# Substitutions in a minibinder against a Fusobacterium ToxN/AbiQ toxin

The target is a ToxN/AbiQ family toxin from a type III toxin-antitoxin system of Fusobacterium.

Target sequence: MERLRFYEVDLDYMEYIQKVEKKIMDSINSKSNRKFIGIVLKIDNLDYIIPLTSPKEKHKKMKNNIDFLKIDNGLLGAINFNNMFPVPKELHFEKDINLEMDIKYKNLLINQISWCNVSSNKEKIYRTAERLYKEITSKREKSHFWSRCCDFILLEKIAKEYKKTN

Starting minibinder, 85 residues: GIKEMQKLQEKAAGKLPPSAGPVASFYFMQYEDKYNAVQRNPGDKKKELELKQAAELAIKEARIVAAGQPEDAQQAVQALITALQ

Co-folded model of the target and the binder:
Amino acid sequence: MERLRFYEVDLDYMEYIQKVEKKIMDSINSKSNRKFIGIVLKIDNLDYIIPLTSPKEKHKKMKNNIDFLKIDNGLLGAINFNNMFPVPKELHFEKDINLEMDIKYKNLLINQISWCNVSSNKEKIYRTAERLYKEITSKREKSHFWSRCCDFILLEKIAKEYKKTN
Amino acid sequence: GIKEMQKLQEKAAGKLPPSAGPVASFYFMQYEDKYNAVQRNPGDKKKELELKQAAELAIKEARIVAAGQPEDAQQAVQALITALQ
């Protein structure tokens, strides 16, 4: 299992994929440099990445589930696997945390990525992504998680159809 | 090599409190990236310099987080620092 890293995604691609999947909508409009963790799955030259949320009081009370994992019991936010989505390899870019100017935000990112890369946590992150992918792609509408999860098969289809120059 | 340093980092991080261990681990992970870049690109002087700079930063930050910690934590961090030098 490779080290988890923060990524940014090509903005034109984000706009394109959001037209199909509104659950990703918040990633751009008010947070143009929102952070994603990955790569958690590799499917047909597509790389899956996941949005991280900043810590909120509600995270402390939420329970982990197949589509949701608290970071440090919610003290460092959460991983919303239901919002993971495929990105062509050339359209994601590693974020350099050292370039972050806001010291408090930089420290949050350091703590988040370090927690994610503790061996047991990293294993759980990879395993959770794989389990949710299998649940959604095999059961689809029959899954309890279907209504709040991205349609991975549909997103992979439109990702393969994406043409950056056209 | 790098596997020995990984063991030293894991031991040092395990001796540090939650406010300090993640910081040391982060800068070590950056060192690892530069170490692997040098291994993949033998003789590249630019990458060798970047590795040296990453080691110096990892040492600096490790010293900062070890300051005032119990003796066993300081010893574990010093072992890592020695390996990075």

The site combines a hydrophobic patch, formed by the target's Ile97, Ile110 and Ile113, with polar neighbors (Asn98, Asn111, Ser114 and Asn117) and the positively charged Arg3 and Arg5. The binder meets this surface with its second helix.

All structures and binding effects here are computed estimates that await experimental confirmation. Each variant carries substitutions in the binder and is compared with the baseline, the best design up to that point.

## Proline 22 to valine and phenylalanine 26 to tyrosine

The binder's Pro22 rests against the target's Asn111 and shares a backbone hydrogen bond with Ser114, while its Phe26 covers the isoleucine patch. Replacing both is expected to hurt. The variant has no reliably modelled pose, and the effects of the two substitutions cannot be separated here.

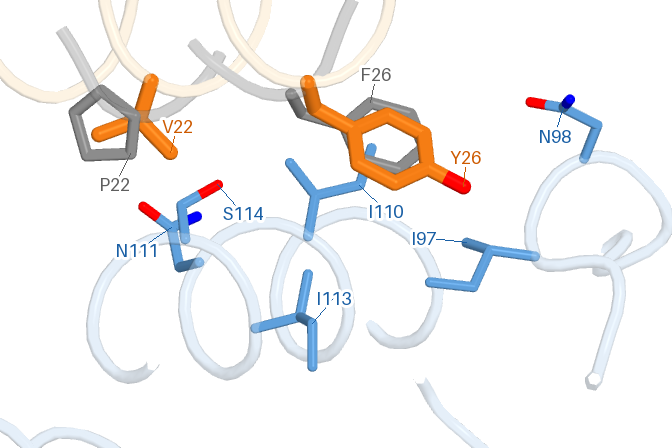
Proline 22 to valine and phenylalanine 26 to tyrosine, with old side chains gray, new ones orange, and target residues including Ile97, Ile110 and Asn111 blue. Only one of the repeated predictions is pictured each time, with dashes for its possible hydrogen bonds; some don't hold up in repeat predictions, and the text doesn't count them.

## Phenylalanine 26 to aspartate

The ring of Phe26 lies against the target's Ile97, Ile110 and Ile113. With aspartate in its place, the variant scores far below the baseline. No dependable pose emerges, probably because a small carboxylate covers little of the patch and is costly to remove from water.

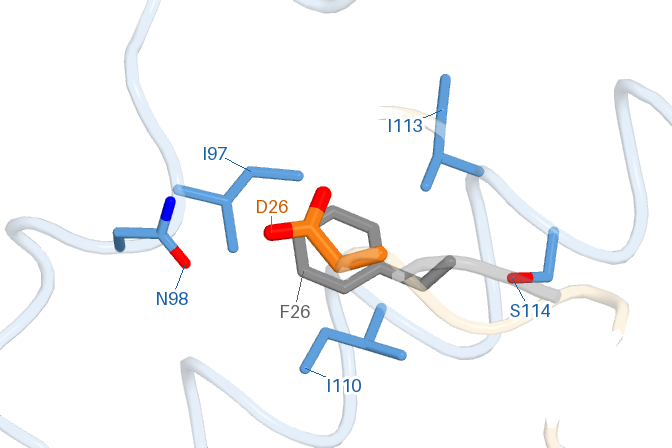
Phenylalanine 26 to aspartate, laid onto the baseline pose near the target's Ile97, Ile110 and Ile113.

## Phenylalanine 26 to methionine

Methionine offers the same isoleucines a flexible, nonpolar chain in place of the ring. The substitution is predicted to be very harmful, and the binder's placement becomes uncertain. Hydrophobic character alone seems insufficient, which suggests that the ring's breadth and rigidity matter.

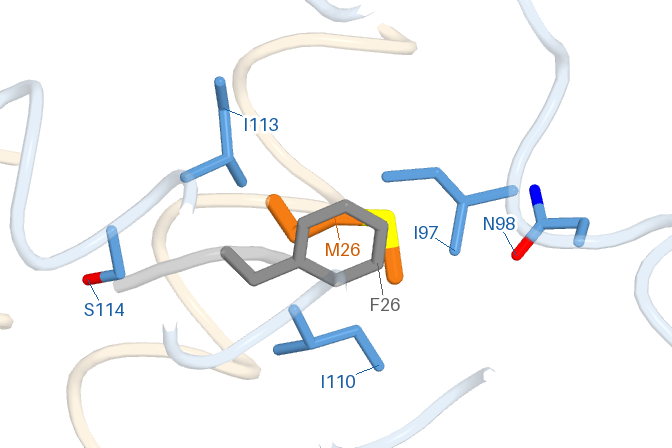
Phenylalanine 26 to methionine beside the target's Ile97, Ile110 and Ile113.

## Valine 23 to glutamate and tyrosine 27 to glutamine

The binder's Val23 and Tyr27 both graze the target's Ile110, and the tyrosine also brushes Asn98 and Lys106. This variant scores below the baseline. Glu23 still grazes Ile110, Gln27 keeps only a faint contact with Asn98, and the binder's Gln30 loses its hydrogen bond to Asn98. Polar side chains may suit the rim of the patch poorly, though either substitution could be responsible.

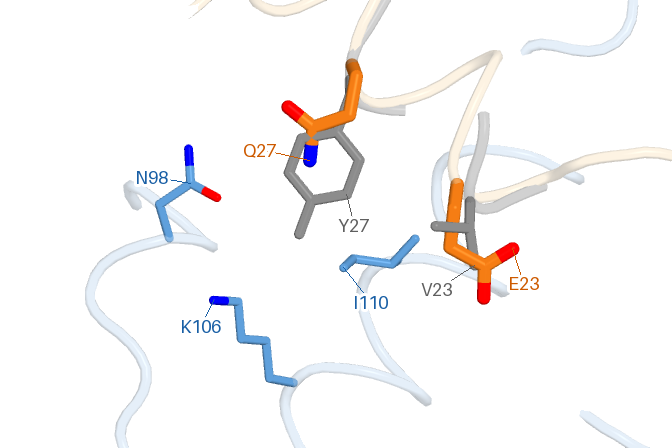
Valine 23 to glutamate and tyrosine 27 to glutamine, with the target's Asn98, Lys106 and Ile110.

## Valine 23 to isoleucine

Isoleucine adds a carbon to Val23, which only just reaches the target's Ile110. The change is predicted to be harmless but brings no gain, so valine stays. Contact with Ile110 remains marginal, which probably explains the lack of effect.

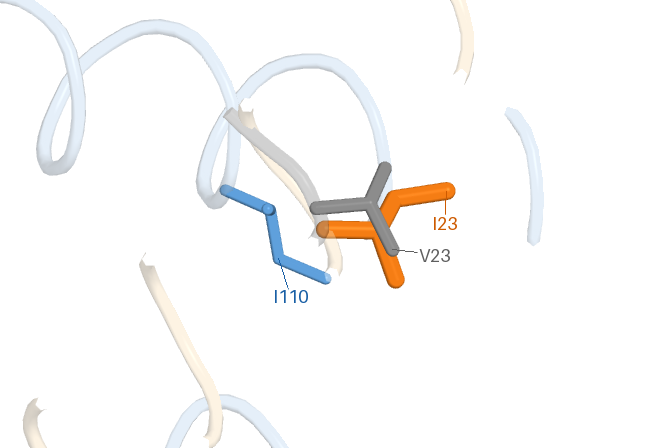
Valine 23 to isoleucine next to the target's Ile110.

## Phenylalanine 26 to methionine and aspartate 33 to tryptophan

Phe26 sits on the isoleucines, and the binder's Asp33 forms salt bridges with the target's Arg3 and Arg5. Together these substitutions are expected to hurt badly. No convincing pose remains. Tryptophan cannot supply salt bridges, but methionine at 26 is very harmful by itself, so the tryptophan's share is unknown.

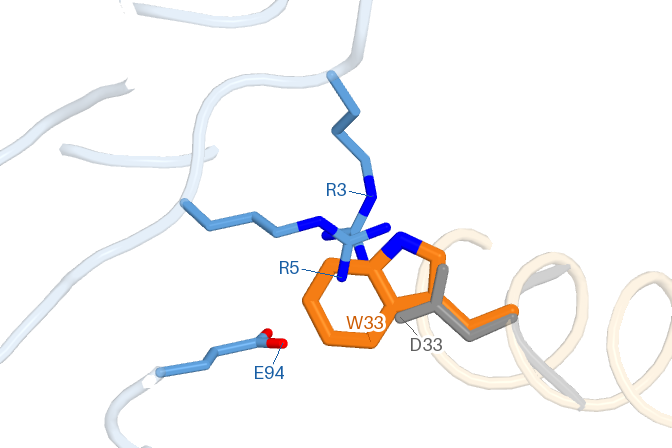
Aspartate 33 to tryptophan, laid onto the baseline pose near the target's Arg3, Arg5 and Glu94.

## Proline 22 to tyrosine and phenylalanine 26 to glutamine

In the baseline, Pro22 meets the target's Asn111 and Ser114, and Phe26 meets the hydrophobic patch. The variant scores far below it and cannot be placed reliably. A polar amide facing the isoleucines is a plausible cause, although the bulky Tyr22 may contribute.

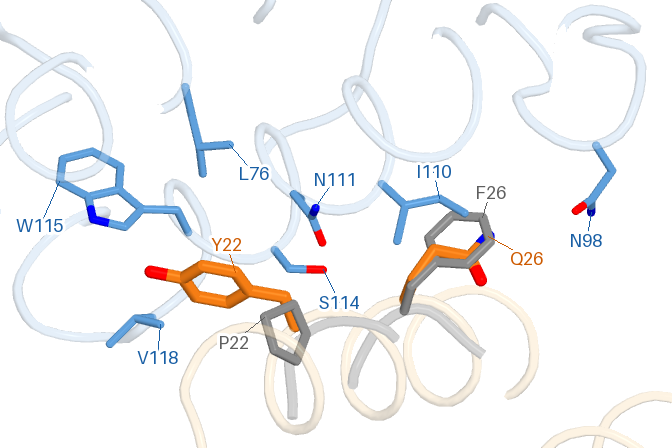
Proline 22 to tyrosine and phenylalanine 26 to glutamine, with target residues including Ile110, Asn111, Ser114 and Trp115.

## Phenylalanine 26 to tyrosine

This substitution adds only a hydroxyl to the ring that covers the target's Ile97, Ile110 and Ile113. It is predicted to be harmful. Tyr26 keeps those contacts, but the binder's Gln30 loses its hydrogen bond to the target's Asn98. The retained ring may explain why tyrosine costs less than aspartate or methionine, while the hydroxyl may disturb the neighboring polar contact.

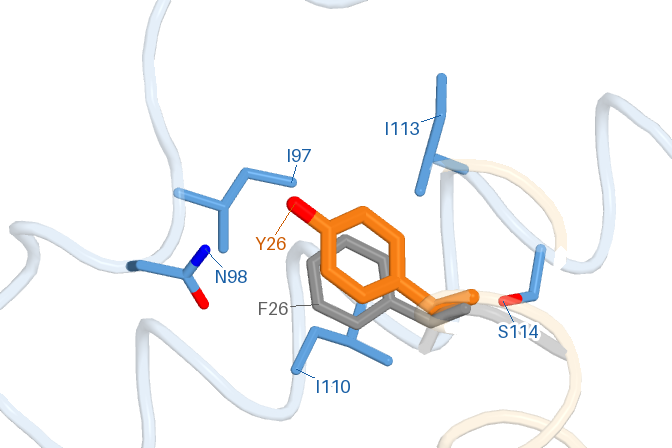
Phenylalanine 26 to tyrosine among the target's Ile97, Asn98, Ile110 and Ile113.

## Valine 23 to isoleucine and aspartate 33 to arginine

Val23 skims the target's Ile110, while Asp33 pairs with its Arg3 and Arg5. Changing both is expected to hurt greatly, and the pose is left unresolved. Since Ile23 alone is neutral, suspicion falls on the charge reversal.

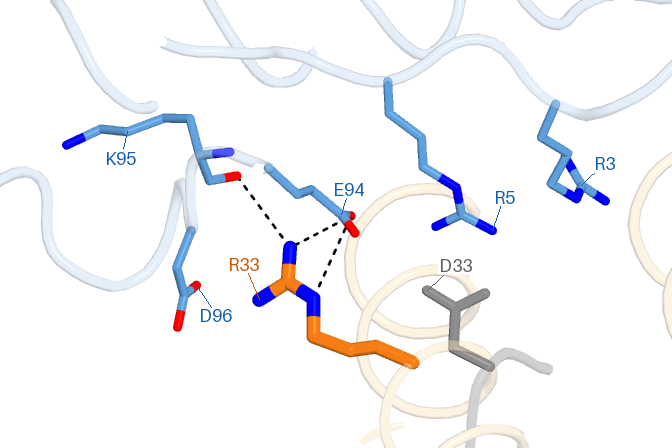
Aspartate 33 to arginine, with target residues including Arg3, Arg5 and Glu94.

## Aspartate 33 to arginine

Besides bridging the target's arginines, Asp33 lies close to its like-charged Glu94. Reversing this charge alone leaves the variant scoring far below the baseline, again without a trustworthy pose. Lost salt bridges and repulsion from Arg3 and Arg5 probably outweigh any attraction to Glu94.

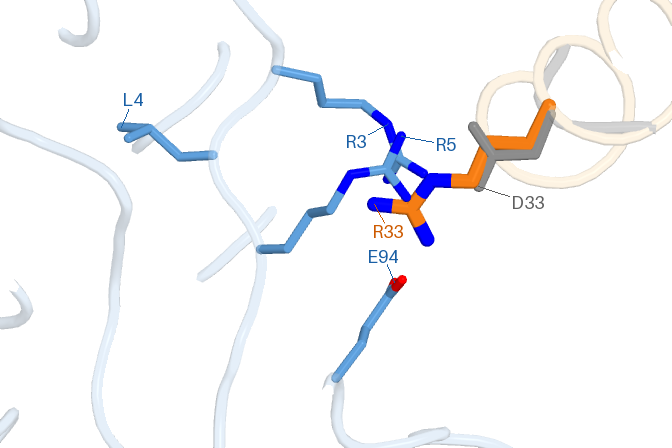
Aspartate 33 to arginine, laid onto the baseline pose beside the target's Arg3, Arg5 and Glu94.

## Valine 23 to tryptophan and phenylalanine 26 to histidine

The binder's Val23 lies at the edge of the isoleucine patch that Phe26 covers. This pair of substitutions is predicted to be very harmful. The complex has no well-defined arrangement: histidine's smaller, polar ring may fit the patch poorly, or tryptophan may crowd its edge.

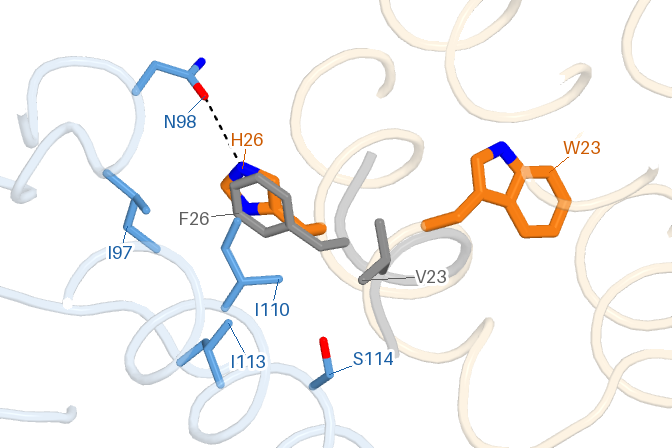
Valine 23 to tryptophan and phenylalanine 26 to histidine near the target's Ile97, Ile110 and Ile113.

## Methionine 29 to isoleucine

The binder's Met29 nestles against the target's Arg3, Ser114 and Asn117. Isoleucine here scores far below the baseline and yields no reliable pose. Shorter and branched near the backbone, it may be unable to span the same surface.

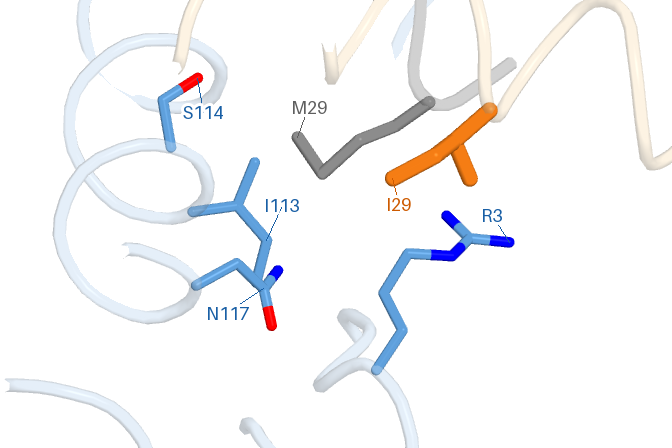
Methionine 29 to isoleucine, with the target's Arg3, Ile113, Ser114 and Asn117.

## Methionine 29 to tryptophan

A large indole now replaces the methionine lying against the target's Arg3, Ser114 and Asn117. The substitution is expected to help, and this variant becomes the baseline. Trp29 preserves that packing and adds a backbone hydrogen bond with Arg3. The added bond and the broad ring are likely reasons for the gain.

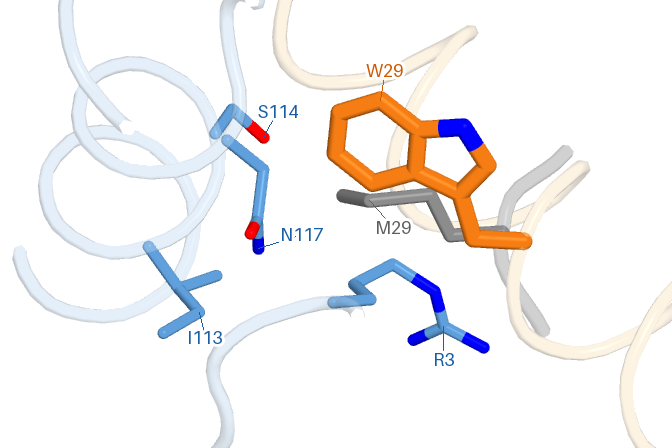
Methionine 29 to tryptophan, with the target's Arg3, Ile113, Ser114 and Asn117.

## Phenylalanine 26 to tyrosine and leucine 57 to tyrosine

Phe26 still covers the isoleucines, and Leu57, in the binder's third helix, brushes the target's Asn98. The variant scores below the Trp29 baseline. Tyr26 stays on the patch, Tyr57 makes no lasting target contact, and the hydrogen bond from the binder's Gln30 to Asn98 disappears. This resembles Tyr26 alone, so Tyr57 need not be the cause.

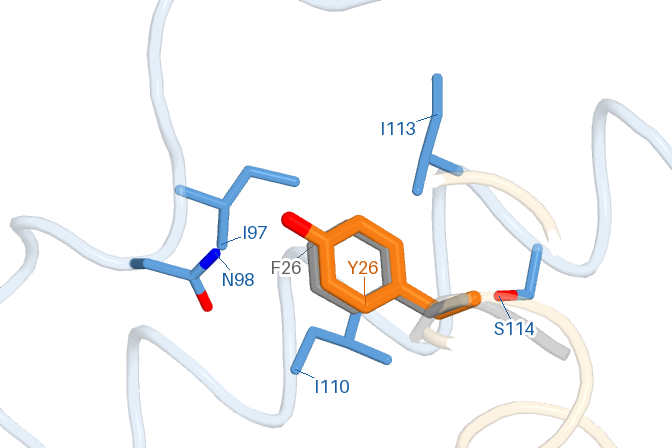
Phenylalanine 26 to tyrosine beside the target's Ile97, Asn98, Ile110 and Ile113.

## Alanine 67 to lysine

Ala67 lies in a binder loop with no steady hold on the target. Lysine is predicted to make essentially no difference and is not kept. It also finds no partner, presumably because the position is too remote.

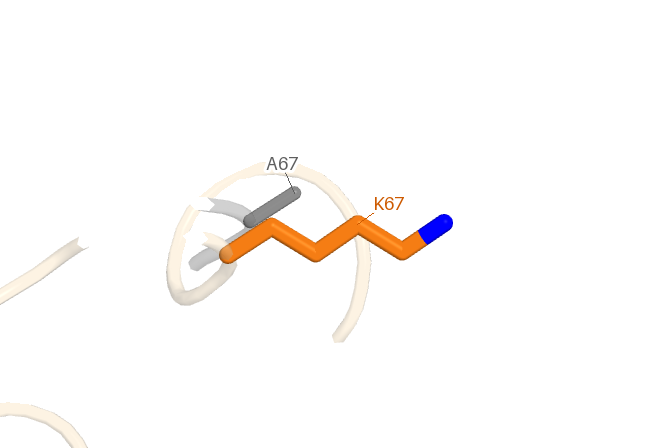
Alanine 67 to lysine, with no target residue near enough to draw.

## Proline 22 to threonine

In the current baseline, Pro22 engages the target through a backbone hydrogen bond with Ser114. Threonine is expected to hurt. Thr22 keeps that bond and also packs against the target's Asn111 and Ser114, so the contacts do not explain the loss.

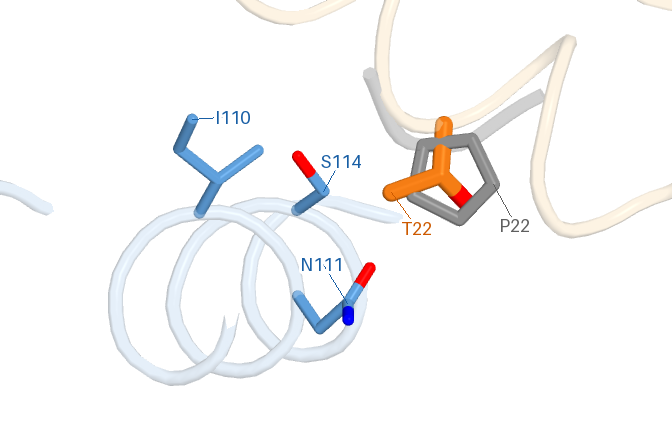
Proline 22 to threonine near the target's Ile110, Asn111 and Ser114.

## Alanine 20 to tyrosine and proline 22 to arginine

Ala20, also in the binder's second helix, has no persistent target contact, while Pro22 has its backbone bond with the target's Ser114. This variant scores far above the baseline, and both substitutions are carried forward.

Arg22 keeps the backbone bond, packs against Asn111 and Ser114, hydrogen bonds to Asn111 and forms a salt bridge with Asp72 in a target loop. Because threonine gains similar packing without benefit, arginine's reach, charge and hydrogen bonding are the likelier explanation. Tyr20 gains no steady contact, but neither substitution is tested alone, so it may still contribute.

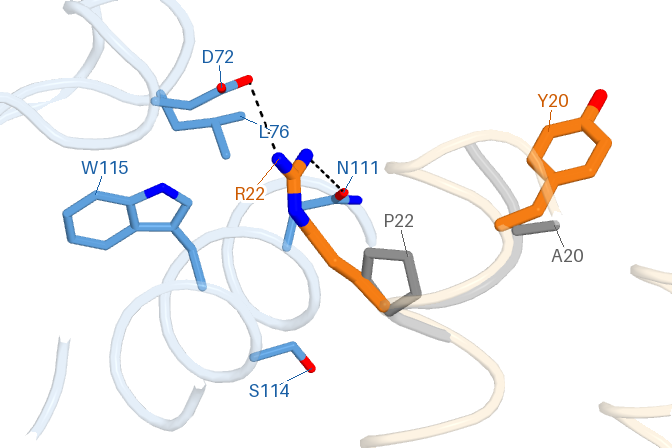
Alanine 20 to tyrosine and proline 22 to arginine, with target residues including Asp72, Asn111 and Ser114.

## Glutamine 6 to glutamate and glutamate 61 to asparagine

Gln6 and Glu61, in the binder's first and third helices, do not consistently touch the target. The variant scores about level with the baseline and is not adopted. Neither new residue engages the target, which fits the neutral result.

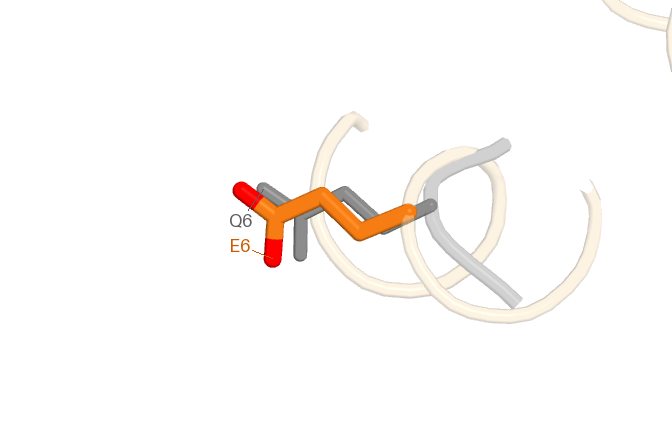
Glutamine 6 to glutamate, with no target residue near enough to draw.

## The final design

The best design combines methionine 29 to tryptophan, alanine 20 to tyrosine and proline 22 to arginine. It scores far above the starting design, and its interface is predicted with confidence.

Final sequence: GIKEMQKLQEKAAGKLPPSYGRVASFYFWQYEDKYNAVQRNPGDKKKELELKQAAELAIKEARIVAAGQPEDAQQAVQALITALQ

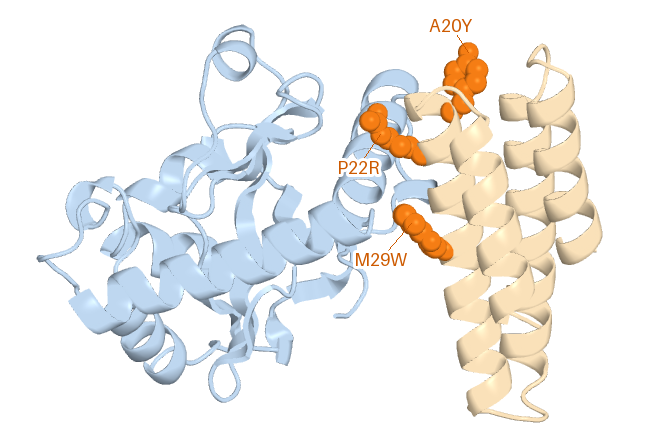
The whole final complex, with the target pale blue, the binder pale orange and the side chains that differ from the start as orange spheres.

## What this target wants from a binder

The predictions favor a helix with an aromatic center and charged side chains toward either end. Phenylalanine at binder position 26 suits the target's Ile97, Ile110 and Ile113 better than any replacement tried, and tryptophan at 29 suits Arg3, Ser114 and Asn117. At one end, aspartate at 33 pairs with the target's Arg3 and Arg5. At the other, arginine at 22, tested only alongside Tyr20, reaches its Asp72 and Asn111. In support, the final binder's Tyr27 rests on Ile110, its Gln30 hydrogen bonds to Asn98, and its Glu32 forms a salt bridge with Arg3.

The predictions disfavor removing or hydroxylating the ring at 26, isoleucine at 29, a positive charge at 33, threonine at 22, and the polar pairing of Glu23 with Gln27. The substitutions tried at 6, 61 and 67, away from the interface, leave expected binding about the same.